Target, a tail assembly chaperone from Kairosalinivirus (possibly a single domain): MADYEIQGYEFNLVPRTKANIDSVQSIIEDNEEKRRKMIQFVQDLAEDKDDPTDLDTDEAEAKAKEELGYAEVMNQWELRRAIFKEALSGPTDQLDMEQVTWDQLEEVRTDFLPPSMRYLDVLDAS

Starting binder, a nanobody numbered sequentially along its chain: EVQLVESGGGLVQAGGSLRLSCVASGISNNFFFLAWYRQPPGNERDWVATIIGQKPYYADSVKGRFTVSRDNAKNTLYLQMNSLEPEDTATYYCWDIRNKIWGQGTLVTVSS

Backbone model:
Amino acid sequence: MADYEIQGYEFNLVPRTKANIDSVQSIIEDNEEKRRKMIQFVQDLAEDKDDPTDLDTDEAEAKAKEELGYAEVMNQWELRRAIFKEALSGPTDQLDMEQVTWDQLEEVRTDFLPPSMRYLDVLDAS
Amino acid sequence: EVQLVESGGGLVQAGGSLRLSCVASGISNNFFFLAWYRQPPGNERDWVATIIGQKPYYADSVKGRFTVSRDNAKNTLYLQMNSLEPEDTATYYCWDIRNKIWGQGTLVTVSS
């Protein structure tokens, strides 16, 4: 019996071996590292301003990507979709990802990852 | 859709304190940036405070009296306002710097 049926296709969780958990965890950790570096770059630009909201955050992000030399920081949907595709065995390339719901993405993520590894909304606290 | 809802405004006497909250829903970014603005009656919106990552920033007029902070678990931005003065009377707005989204505002009235 498949673990999930989505858009008429059957899927199973990949086995929760150390290697498979590490593969999913590396997606999260790599994205968090990019996010932290992006935030630090923006903070450095803001230190020369009387009003940090004068920063064009899209321009600052573009400069940061150029200077840091790496791909886009994934948003919460993109990150969850990447985890979803990595955590499932089955034809994920057949899915219309725009029709995969937030709840479906979250179900797979929480079914696969141990509770201590589920925190994805990493916003720096003051 | 990202939405911002402010709360905690009210009437307070000079010297008093209020704590404002801005609850963000529909968050889609890992590094969104939030700010507090205020609009005194009949005037333009003025920047008050911003938090970027862990680092707070303040307008000179509120330094030492106001504190901005964030609770990531609740997706909430706070503004603790102490030693309030009549010139702090304004509608206070939360602003998402990246997505260019305003909240509805919460009114703070400081009576002398």

The site was largely helical. The binder's three CDR loops met a stretch of the target from Arg35 to Glu61, while framework Tyr37 and Trp47 lay against target residues Asp51 to Thr53. All structures and binding effects described here were computed, not measured.

## Variant 1: I52S

Binder Ile52, in CDR2, lay against target Gln43 and made a backbone hydrogen bond to it. According to the structural model, I52S decreased binding. No reliable pose emerged, but serine probably offered too little nonpolar surface to cover the helix.

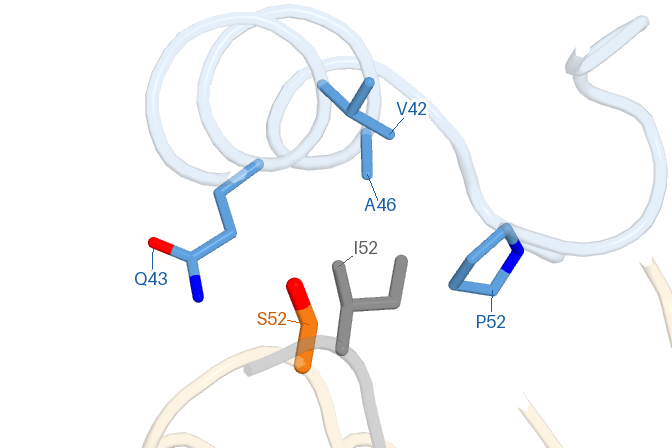
I52S overlaid on the earlier pose near target Val42, Gln43 and Ala46, with the old side chain gray, the new one orange and target residues blue. Here and below, any dashes link polar atoms that lie close in one sampled model; the text follows the consensus of the predictions, so the two can differ.

## Variant 2: Y57R

Tyr57, in CDR2, rested on target Pro52. Y57R left the binder about as sticky in the prediction. The arginine formed a salt bridge with target Asp50 and a hydrogen bond to the Lys49 backbone, perhaps just repaying the lost ring contact.

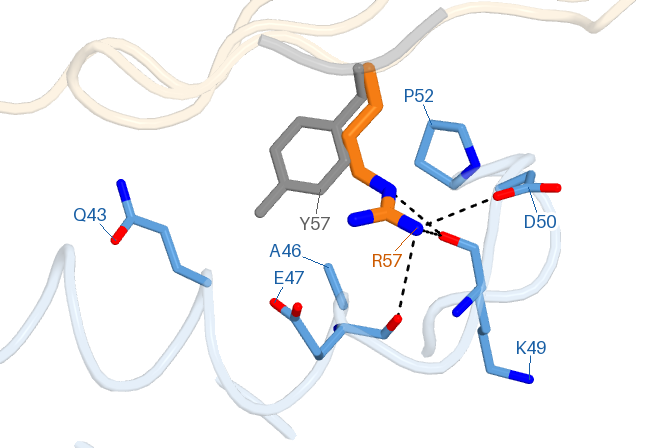
Y57R with target Lys49, Asp50 and Pro52.

## Variant 3: F31A

Phe31, in CDR1, touched target Arg35, Ile39 and Val73. With F31A, predicted binding stayed put. The variant could not be placed with confidence, so why the ring was dispensable at this stage remained unclear.

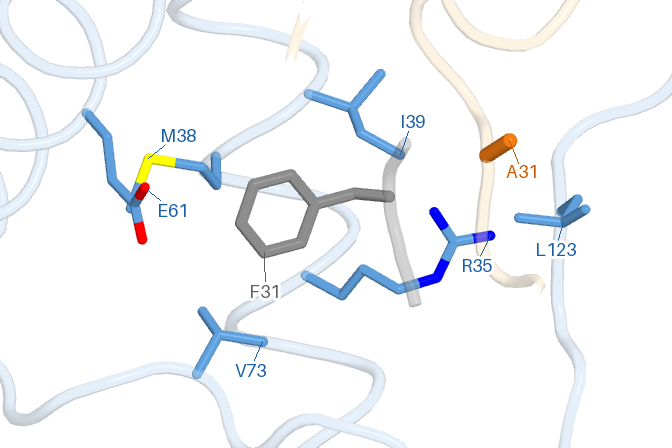
F31A overlaid on the earlier pose near target Arg35, Ile39 and Val73.

## Variant 4: G53S

Gly53, in CDR2, grazed target Ile39 and Gln43. Given G53S, computed binding dropped. There was no dependable pose from which to read a cause.

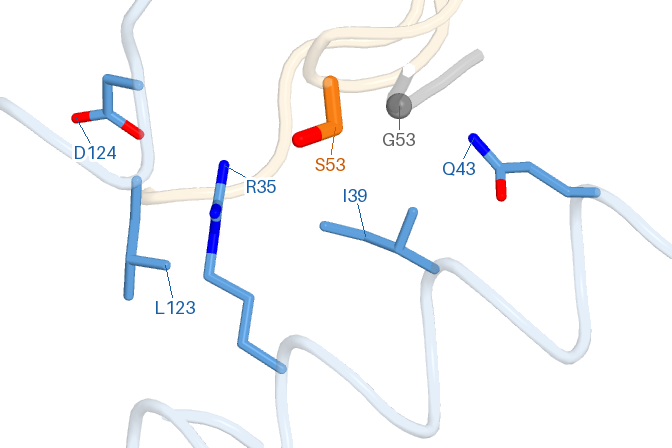
G53S with target Arg35, Ile39 and Gln43.

## Variant 5: N29G

Asn29, in CDR1, only brushed target Asn75 and Gln76. Versus the running best, N29G was predicted to bind about equally well. The glycine made no consistent contact, suggesting that the amide had contributed little.

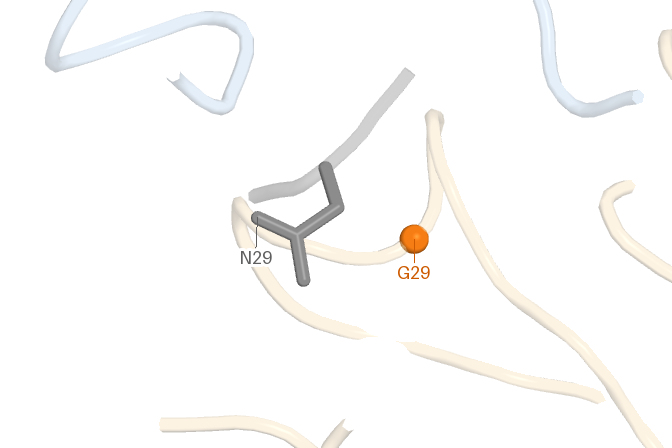
N29G, with the old binder overlaid on the new pose and no target residue near enough to draw.

## Variant 6: R98H

Arg98, in CDR3, formed a salt bridge with target Glu61. In the model, R98H left binding essentially unaffected. The histidine touched and hydrogen-bonded to target Thr57, apparently an even trade. The starting design remained the running best.

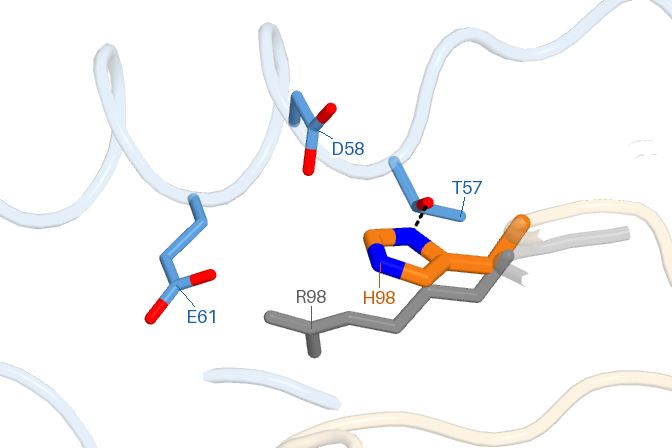
R98H with target Thr57 and Glu61.

## Variant 7: I97N

Ile97, in CDR3, sat against target Thr53. I97N rendered the modelled binder far stickier. The asparagine kept that contact and added hydrogen bonds to target Thr57 and the Leu55 backbone, while binder Phe32 gained contacts with target Val42, Thr57 and Glu61. The amide probably satisfied polar groups that isoleucine could not. The swap was carried forward.

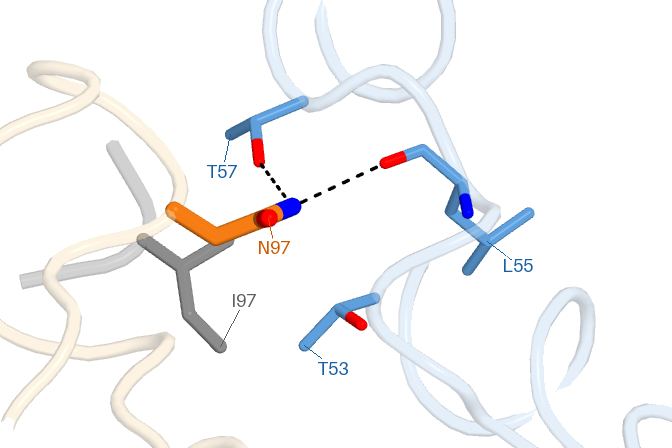
I97N with target Thr53, Leu55 and Thr57.

## Variant 8: F32I+G53N

Phe32, in CDR1, now touched target Ile39, Val42, Thr57 and Glu61, while binder Gly53 still skimmed Ile39 and Gln43. With F32I+G53N, predicted binding went up. The new isoleucine met target Leu123, and the asparagine met Ile39. Binder Asn30 gained hydrogen bonds to target Arg35 and Glu61, hinting that CDR1 had settled differently. Neither swap could be credited alone, and both were kept.

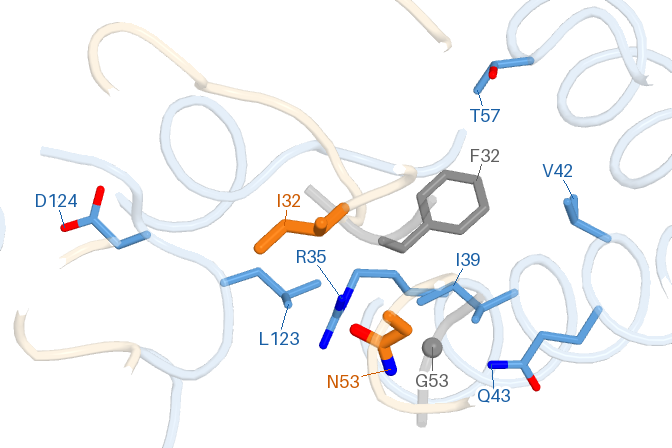
F32I+G53N with target Ile39, Val42, Thr57 and Leu123.

## Variant 9: F31Y+I52P

Binder Phe31 now lay on target Met38, Ile39, Val42 and Thr57. Binder Ile52 touched Val42 and Gln43, retaining its backbone hydrogen bond. Given F31Y+I52P, computed binding fell steeply, and no trustworthy pose was found. Proline may have distorted CDR2, or the tyrosine hydroxyl may have suited the nonpolar patch poorly.

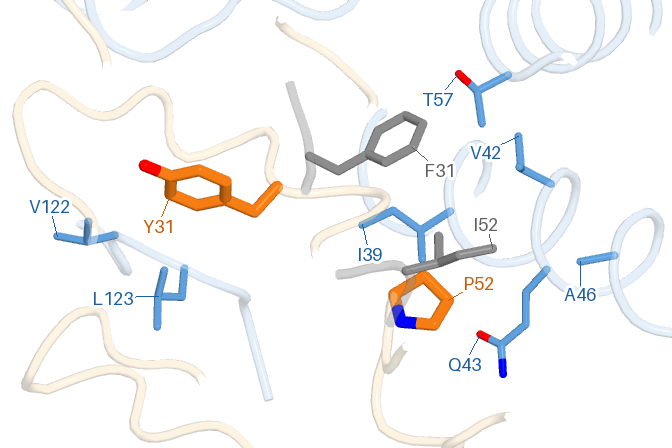
F31Y+I52P with target Ile39, Val42, Gln43 and Thr57.

## Variant 10: I32V

Binder Ile32 rested on target Leu123. Versus the running best, I32V was expected to bind about as well. The shorter valine held no lasting contact, so the touch on Leu123 probably mattered little.

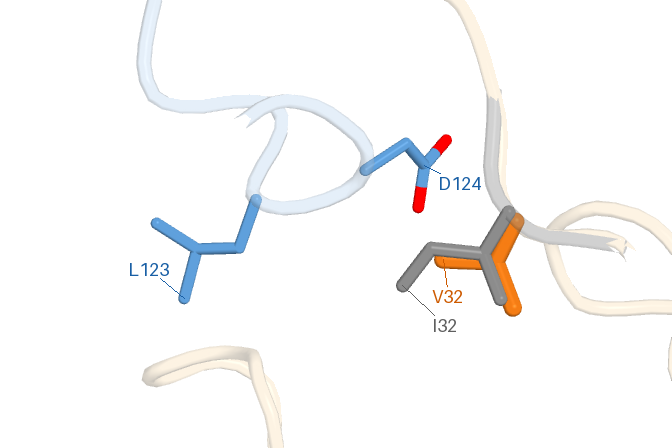
I32V with target Leu123 and Asp124.

## Variant 11: I27L

Ile27, in CDR1, grazed target Ala125. According to the model, I27L left binding much the same. The leucine only brushed target Leu123 and Asp124. New contacts elsewhere, including a salt bridge from binder Arg70 to target Asp121, brought no evident benefit.

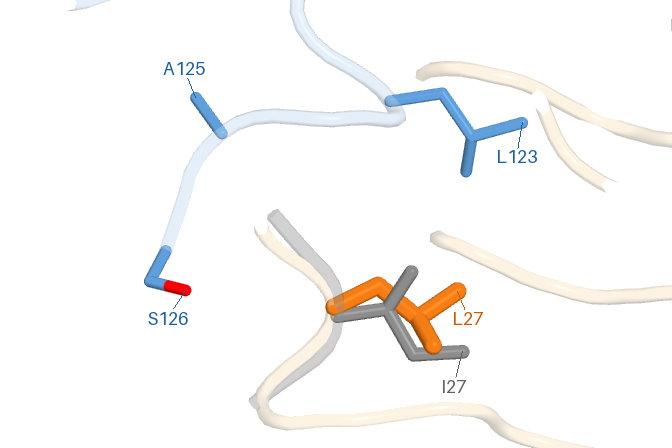
I27L with target Leu123, Ala125 and Ser126.

## Variant 12: I27F

Binder Ile27, at the edge of target Ala125, was next replaced by an aromatic residue. I27F made the binder no more or less sticky in the prediction. The ring likewise just skimmed Ala125, suggesting a position too peripheral to use extra bulk.

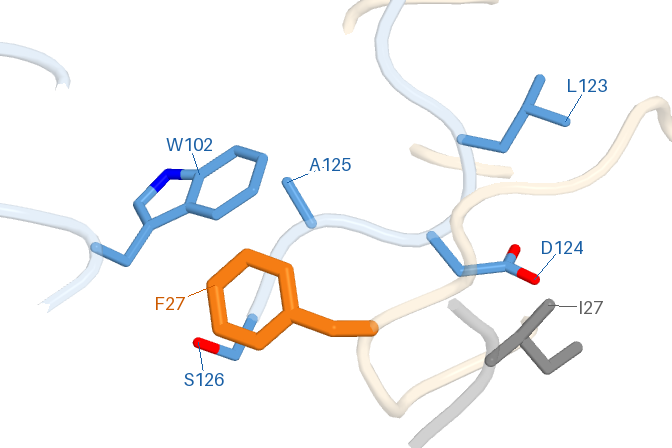
I27F with target Trp102, Leu123 and Ala125.

## Variant 13: N53L

Binder Asn53 lay against target Ile39. With N53L, predicted binding went down sharply, and no reliable pose remained. Leucine is close to asparagine in size, and the smaller serine had also fared poorly, so the position may have needed the amide's particular shape and polarity.

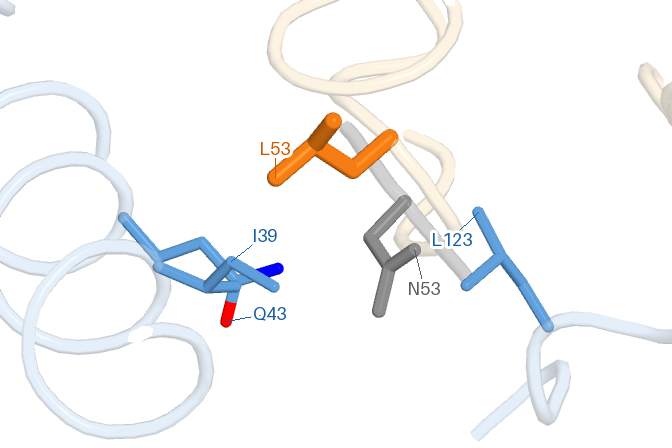
N53L with target Ile39, Gln43 and Leu123.

## Variant 14: T50R

Thr50, in CDR2, touched target Pro52. Given T50R, modelled binding dropped heavily. The pose was uncertain, but a long, charged side chain probably could not fit where the target's proline met the binder, despite acidic residues nearby.

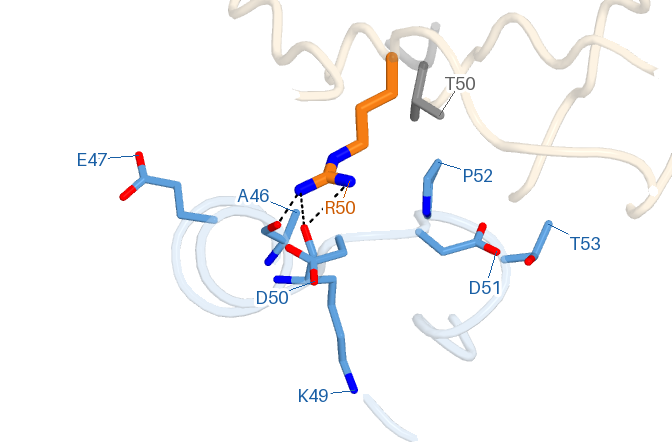
T50R with target Glu47, Asp50, Asp51 and Pro52.

## Variant 15: S28T

Ser28, in CDR1, made glancing contact with target Asn75 and Trp77. Versus the running best, S28T was predicted to bind better. The threonine nestled against target Trp77 and Ala125 and formed a backbone-to-backbone hydrogen bond with Gln76. Binder Asn30 shifted from target Met38 and Asn75 to Val73, and binder Asn53 gained a hydrogen bond to target Arg35. The added methyl probably helped seat the loop. This variant became the running best.

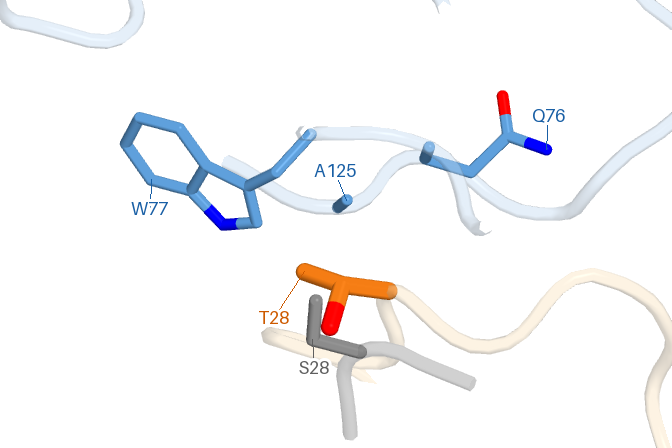
S28T with target Gln76, Trp77 and Ala125.

## Variant 16: F31L

Binder Phe31 now covered target Ile39 and Val42. In the structural model, F31L decreased binding. Leucine reached the same residues, but hydrogen bonds from binder Asn30 to the target's Val73 backbone and from binder Asn53 to Arg35 disappeared. Since alanine had been tolerated earlier, the ring may have mattered only in the rearranged CDR1.

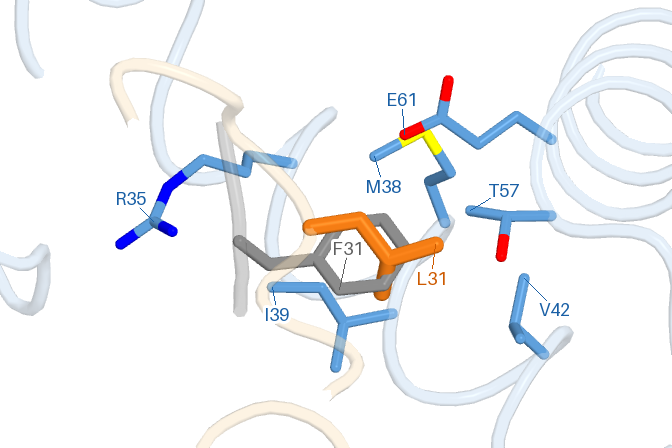
F31L with target Arg35, Ile39 and Val42.

## Variant 17: F31I+I52L

Binder Phe31 sat on target Ile39 and Val42, and binder Ile52 on Val42 and Gln43. F31I+I52L rendered the binder less sticky in the prediction. Leu52 preserved the old contacts, whereas Ile31 left Ile39 and touched Met38, Val42 and Glu61. Binder Thr28 lost its backbone bond to target Gln76. A displaced CDR1 was a plausible cause, though the swaps were not separated.

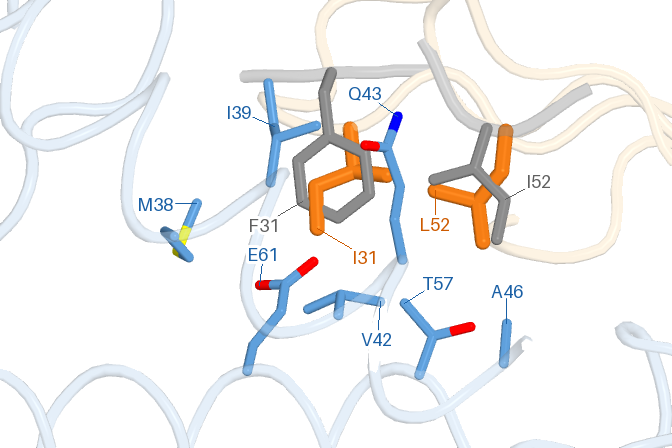
F31I+I52L with target Met38, Ile39, Val42 and Gln43.

## Variant 18: I27L+K55L

Binder Ile27 brushed target Leu123 to Ala125, while Lys55, in CDR2, touched target Gln43 and formed a salt bridge with Glu47. With I27L+K55L, computed binding went down. Binder Leu27 grazed Asp124, and the leucine replacing Lys55 kept only the Gln43 contact. Because I27L alone had been neutral in an earlier design, the lost salt bridge was the likelier cause.

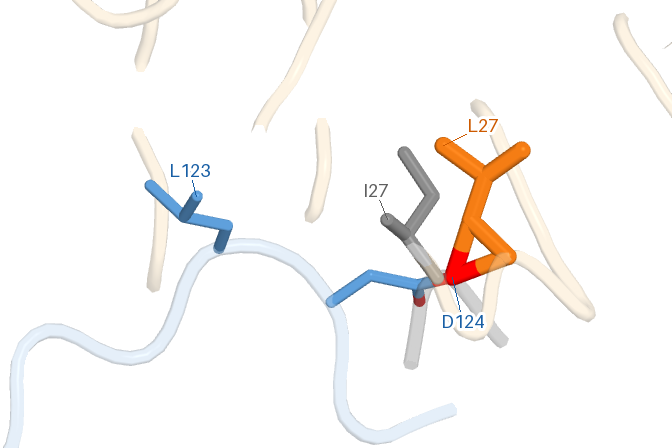
The I27L swap with target Leu123 and Asp124.

## Variant 19: N29S+F33I

In CDR1, Asn29 skimmed target Asn75, Gln76 and Val122, while Phe33 spanned target Pro52, Thr53, Leu55 and Thr57. Given N29S+F33I, predicted binding dropped. Ser29 merely grazed Leu123, Ile33 reached only Thr57, and binder Thr28 lost its bond to target Gln76. With glycine tolerated at position 29 earlier, loss of the broad ring was the more probable explanation.

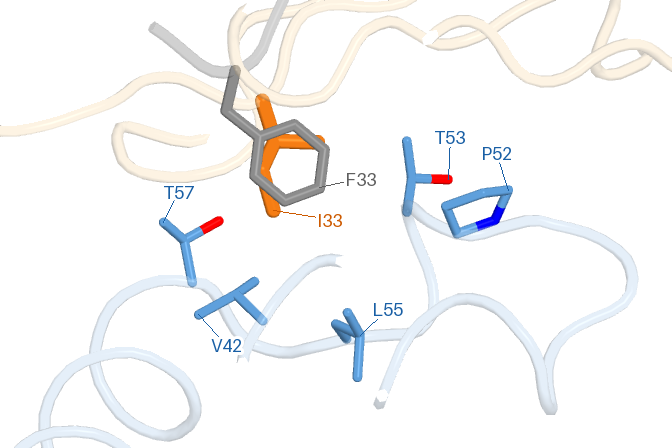
The F33I swap with target Pro52, Thr53, Leu55 and Thr57.

## The final design

The best design overall was variant 15, carrying S28T+F32I+G53N+I97N. It was predicted to bind far better than the start, with a confidently modelled interface.

Final sequence: EVQLVESGGGLVQAGGSLRLSCVASGITNNFIFLAWYRQPPGNERDWVATIINQKPYYADSVKGRFTVSRDNAKNTLYLQMNSLEPEDTATYYCWDNRNKIWGQGTLVTVSS

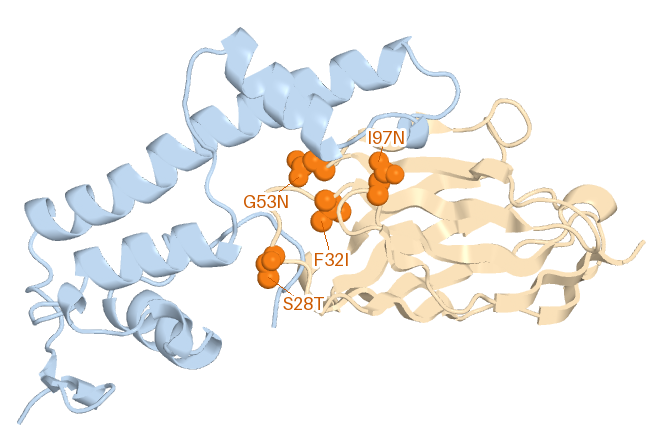
The final complex, with the target pale blue, the binder pale orange and side chains that differ from the start as orange spheres.

## What the predictions favored

The clearest preferences were for an amide at binder position 97, hydrogen-bonding to target Thr57 and the Leu55 backbone, and threonine at 28, against target Trp77. Around these, the predictions favored keeping Phe31 and Ile52 on the helix bearing target Ile39, Val42 and Gln43, with binder Asn53 reaching Arg35. Less directly, they supported Phe33 across the target's Pro52 to Thr57 stretch and a positive charge at binder position 55 facing Glu47.

Binder positions 27, 29, 32, 57 and 98 tolerated the single swaps tried, without predicted gain. The changes to avoid were arginine at 50, serine at 52, serine or leucine at 53, and, in the final CDR1 arrangement, leucine at 31.